# Nanobody swaps against flatworm Filamin-A

Target, Filamin-A from Platyhelminthes (possibly a single domain): MVTGPQRSMGYSQADAVTCSGAGLTQAYIGATNSFTVNAQNAGNDVLYVGVSGPVVPCEEVNIKHLGDNLFGVQYSVRDRGRHYIMVKWGETHIPGSPFIVDVI

Starting nanobody: QVQLVESGGGLVQPGGSLRLSCAASRSVSIDDPWGWYRQAPGKERESVASHTRNYPNFYADSVKGRFTISRDNAKNTVYLQMNSLKPEDTAVYYCTTLDFDAFRYSWGQGTQVTVSS

Predicted starting complex, target first:
């Protein structure tokens, strides 16, 4: 019996991760900026988040496990200008990563 | 790993123009963004312009309409065309690029721009 067709390459596990929240489109100096990562349909892996500005700032990013592969992310920014938010599930960028946030 | 070299700075009269160049030591991925920031003595650093493929360019309010960032992939070079220069544009200008995959910045040593009578 011939084995069934090879599984379609429609998703990686990272492809099932989604993000939402104001911190993916807007960020303010002096504020806590935030968004949520939903990996409930992405298997088990490690979430990596980085925030990089127009001058390489050492910005703090805090990740809280909310259970069931849901994550709250908070970050700060120091400079006006274009920032990039990296979100990886394991070694793979999730859909839309890196996100662009222009700080005015 | 990528080394960036800025050039094109100098002394120019108010109202004049300069074109800064930033050449990379090797090919930079077409998706990796480039940017310019500046710093004048005694002032905080300021992001001037950023270029990311398939997105609108970013410009600081202080330079909108006067400065244009552009990229020449064949030459591994990004440019900053600076028109209608003002004394307050006097600063050292730095070029940057971000390796999206490694999430690692590279930046140059800067080029001085002086706008003075």

The target site comprised strands bearing G50–S52, G81–M86 and I100–D102, with neighbouring loops including G53–P57. Numbering is sequential along each chain, without an antibody scheme, and all swaps were in the binder. Structures and binding effects alike were computed, not measured.

## 1. Positions 96 and 98

Swapping T to D at position 96 and L to K at position 98 left predicted affinity about level. Position 96 still only grazed target P54. The lysine kept target Y84, reached S52 and hydrogen-bonded to the G53 backbone, but binder F103 lost target V51 and S52, perhaps cancelling the gain. The start remained the running best.

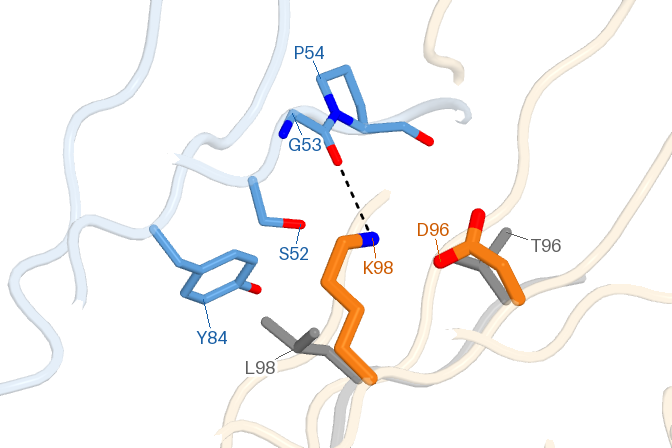
L to K at 98 and T to D at 96, with old side chains gray, new ones orange and target S52, G53, P54 and Y84 blue. In every panel, a dashed line is a polar contact in that particular model; a bond that most other predictions lack is treated as absent in the text.

## 2. Positions 50, 98 and 105

Together, S to D at position 50, L to G at 98 and Y to S at 105 were predicted to weaken binding greatly. No reliable pose emerged. The leucine had rested on target Y84 and the tyrosine on S52–P54 and V56, so shrinking both probably removed useful packing.

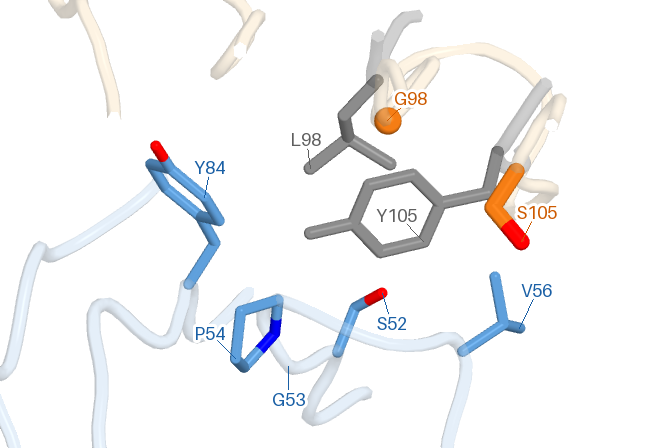
Y to S at 105 and L to G at 98, overlaid on the earlier pose near target S52–P54 and Y84.

## 3. Positions 33, 55 and 101

With P to S at position 33, Y to L at 55 and D to Y at 101, predicted affinity decreased sharply. The original residues had met target Y84, I100 and K88, respectively. The new pose was too uncertain to explain the loss.

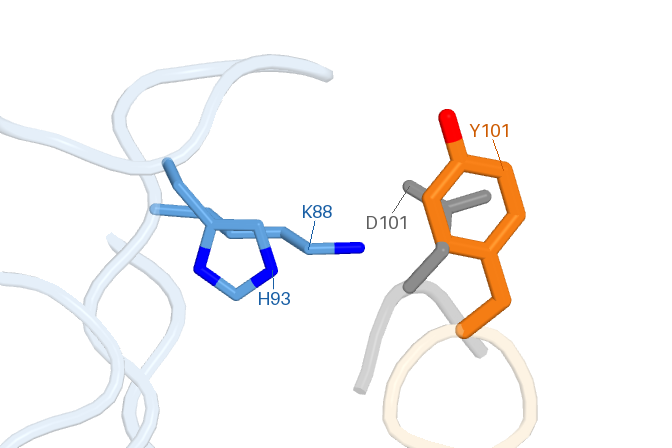
D to Y at 101, with target K88 and H93.

## 4. Positions 50 and 105

The design with S to R at position 50 and Y to H at 105 underperformed badly in silico. The histidine hydrogen-bonded to target S52 and G53, while the arginine kept target R82 and added P54 and Y84. These contacts do not explain the drop, though crowding or repulsion beside positively charged R82 might.

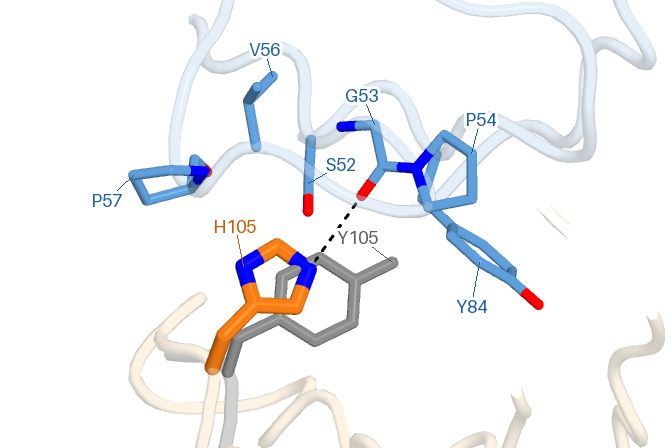
Y to H at 105, with target S52, G53 and P57.

## 5. Positions 58, 103 and 105

Swapping F to W at position 58, F to Y at 103 and Y to R at 105 roughly matched the running best in silico and was not carried forward. The tyrosine and arginine added hydrogen bonds to target V51, S52 and P54. However, position 103 lost packing on target Y84, among others, and position 58 left target R82, suggesting an even trade.

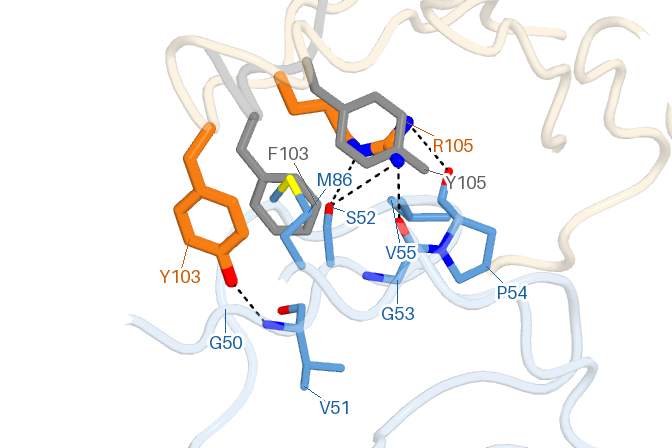
F to Y at 103 and Y to R at 105, with target G50–V55 and M86.

## 6. Positions 50, 98 and 105

After S to A at position 50, L to I at 98 and Y to D at 105, predicted affinity fell steeply, with no dependable pose. Although the first two swaps were chemically mild, a short, charged aspartate may have been a poor substitute for the ring against target P54 and V56.

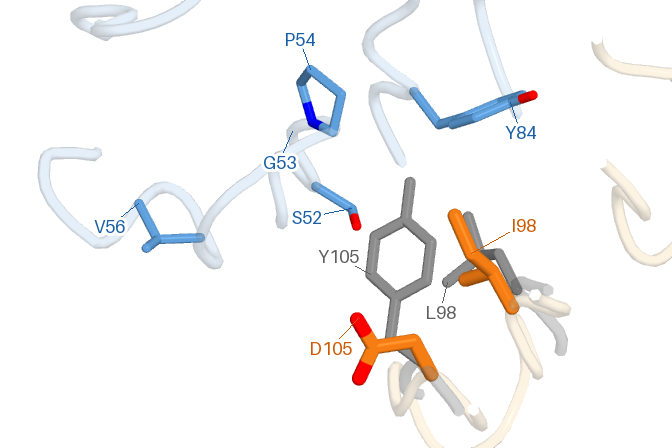
Y to D at 105 and L to I at 98, with target P54, V56 and Y84.

## 7. Positions 103 and 105

Pairing F to N at position 103 with Y to W at 105 was predicted to weaken binding severely. The complex could not be modelled confidently. The phenylalanine had covered target G50–S52, Y84 and M86, a largely nonpolar patch that asparagine probably suited poorly.

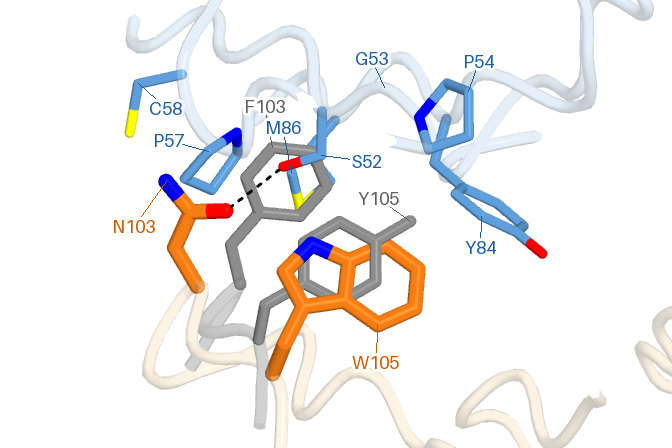
F to N at 103 and Y to W at 105, with target S52–P54, Y84 and M86.

## 8. Positions 56 and 100

With P to V at position 56 and F to Y at 100, the design fell far behind in silico and lacked a trustworthy pose. Proline's rigidity may have supported its backbone hydrogen bond to target R82, or the added hydroxyl may have fitted poorly near target Y84 and P98.

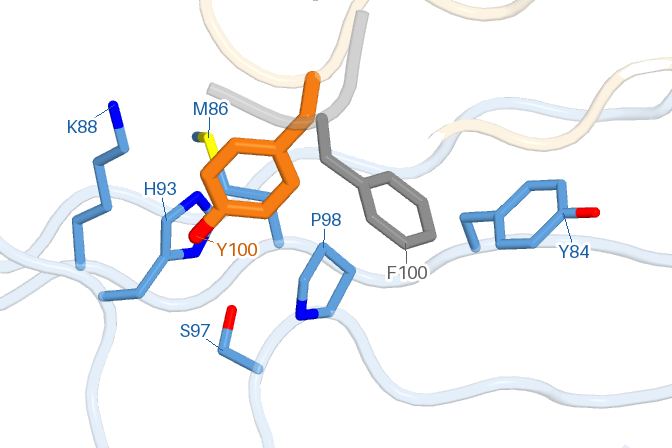
F to Y at 100, overlaid on the earlier pose near target Y84, H93 and P98.

## 9. Positions 50, 55 and 58

Swapping S to G at position 50, Y to S at 55 and F to H at 58 greatly decreased predicted affinity. Placement was uncertain, but these smaller CDR2 residues plausibly gave up packing on target G81, R82, I100 and D102.

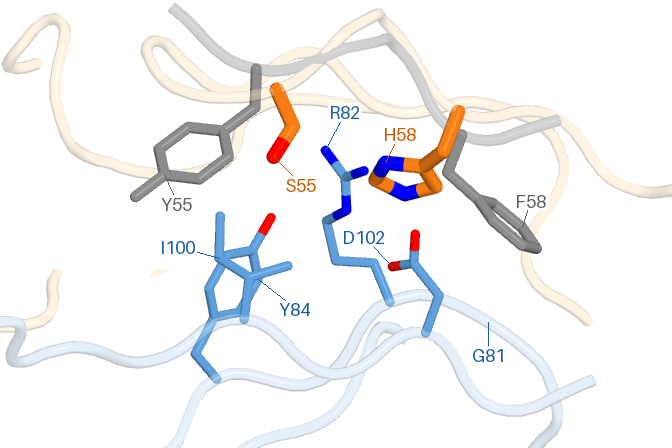
F to H at 58 and Y to S at 55, overlaid on the earlier pose near target R82, I100 and D102.

## 10. Positions 58 and 101

The combination of F to R at position 58 and D to L at 101 heavily underperformed in silico, yielding no credible pose. The ring had lain against target R82, so another positive charge there may have been unwelcome despite nearby target D102.

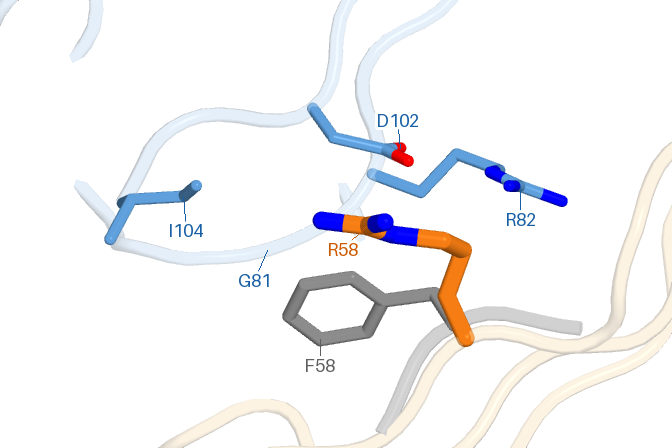
F to R at 58, overlaid on the earlier pose near target G81, R82 and D102.

## 11. Positions 57 and 103

With N to W at position 57 and F to Y at 103, binding was predicted to be far weaker, and the pose was unresolved. Design 5 had tolerated this tyrosine, casting suspicion on the bulky tryptophan, although the asparagine had only brushed target R82.

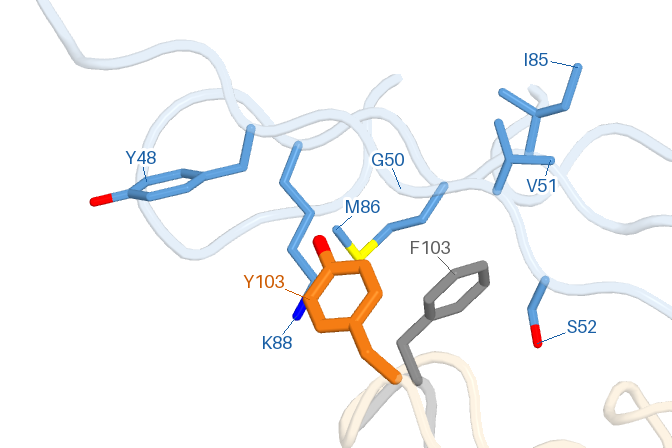
F to Y at 103, overlaid on the earlier pose near target G50–S52 and M86.

## 12. Positions 56, 103 and 105

Swapping P to Q at position 56, F to Y at 103 and Y to L at 105 brought a large decrease in predicted affinity. Without a reliable pose, possible causes included a looser backbone beside target R82 and the missing ring against target S52–P54.

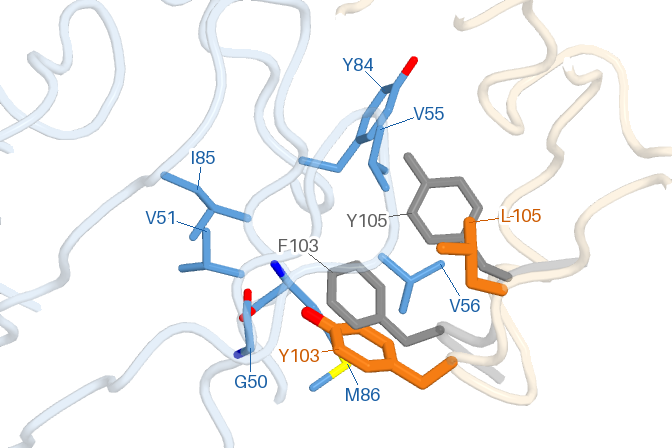
F to Y at 103 and Y to L at 105, overlaid on the earlier pose near target V56, Y84 and M86.

## 13. Positions 33 and 57

The design with P to T at position 33 and N to P at 57 greatly underperformed in silico and could not be placed with confidence. The old proline had touched target Y84, and the new one might have distorted CDR2. The start was still the running best.

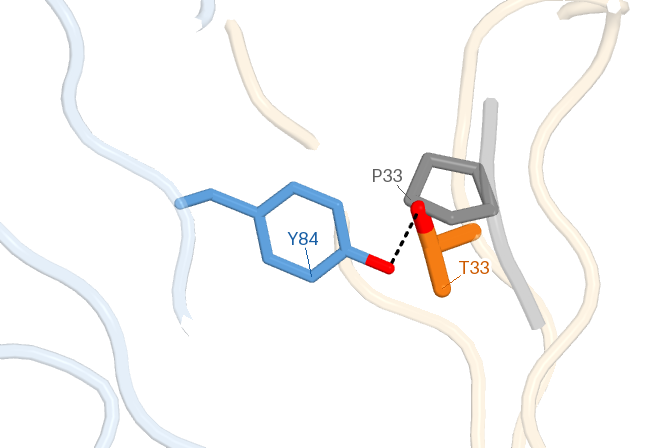
P to T at 33, with target Y84.

## 14. Positions 33, 100 and 105

Together, P to S at position 33, F to L at 100 and Y to H at 105 were predicted to strengthen binding, making this the running best. The serine added a hydrogen bond to target Y84, against which the leucine still packed. The histidine kept the bond to the target's G53 backbone and gained one to S52, while binder W107 bonded to the target's V55 backbone. These polar contacts may have outweighed losses at target K88, H93 and P98. The same serine and histidine had appeared in designs 3 and 4, so the accompanying swaps evidently mattered.

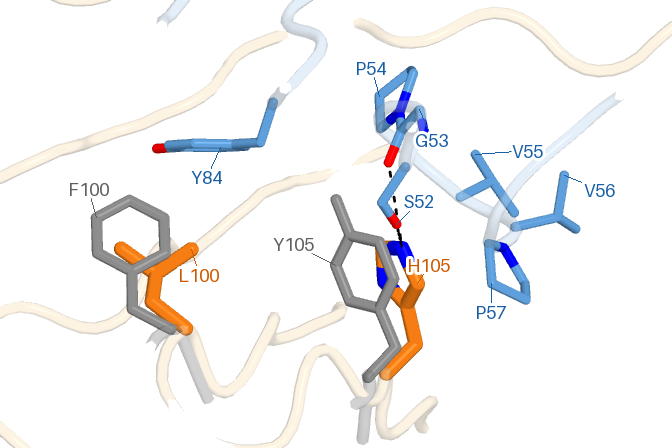
Y to H at 105 and F to L at 100, with target S52–P57 and Y84.

## 15. Positions 98 and 101

Adding L to F at position 98 and D to N at 101 increased predicted affinity over design 14, and both were kept. The phenylalanine met target S52 and Y84, as leucine had, perhaps filling the space better. Position 101, previously skimming target K88, made a backbone hydrogen bond to target H93. Binder F103 gained target I85 and P98, although CDR2 gave up some contact with target R82 and Y84.

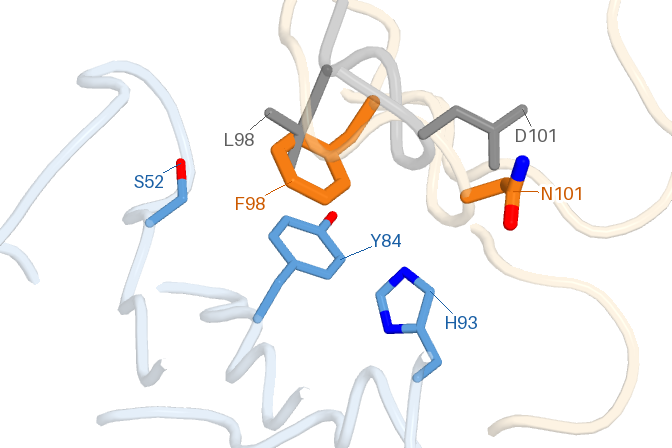
L to F at 98 and D to N at 101, with target S52, Y84 and H93.

## 16. Positions 50, 52 and 58

Swapping S to W at position 50, T to R at 52 and F to N at 58 was predicted to weaken binding greatly relative to design 15. No convincing pose remained. The serine and threonine had both met target R82, where added bulk and positive charge probably fitted poorly.

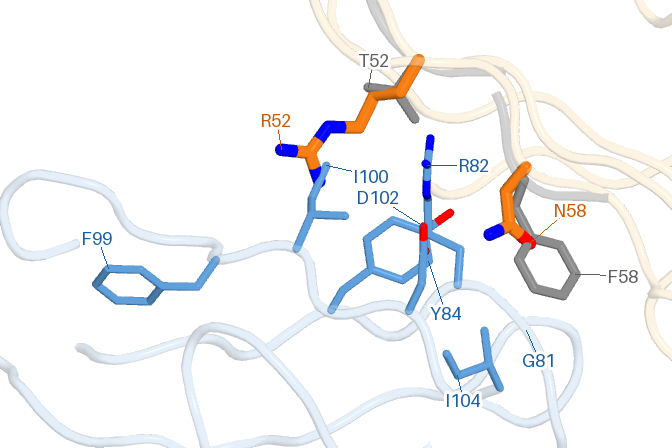
T to R at 52 and F to N at 58, overlaid on the earlier pose near target R82, I100 and D102.

## What this target wants

Design 15 was the overall best, far outperforming the start in silico, with a confidently modelled interface. It carried the new residues S33, F98, L100, N101 and H105.

Final sequence: QVQLVESGGGLVQPGGSLRLSCAASRSVSIDDSWGWYRQAPGKERESVASHTRNYPNFYADSVKGRFTISRDNAKNTVYLQMNSLKPEDTAVYYCTTFDLNAFRHSWGQGTQVTVSS

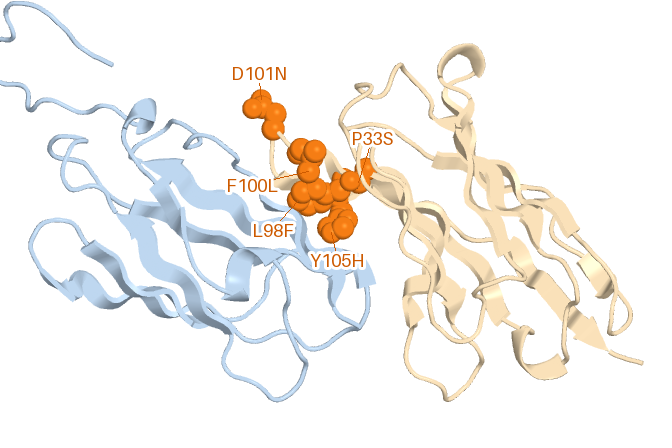
The final complex, with the target pale blue, the binder pale orange and side chains changed from the start as orange spheres.

The predictions favored nonpolar cover for target Y84 from binder F98, L100 and F103, with a hydrogen bond from the small S33. At binder position 105, they favored a residue able to pack along the target's G53–P57 loop and hydrogen-bond to its backbone, as histidine did. Binder Y37, R45 and S47 also held that loop, with R45 forming a salt bridge to target D79, but were never varied.

Around target R82, I100 and D102, the predictions favored the original CDR2: small S50 and T52, rigid P56, and aromatic Y55 and F58. They argued against bulk or positive charge beside target R82, and against small polar residues at binder positions 103 and 105. Because every design combined swaps, these single-position preferences remain inferences.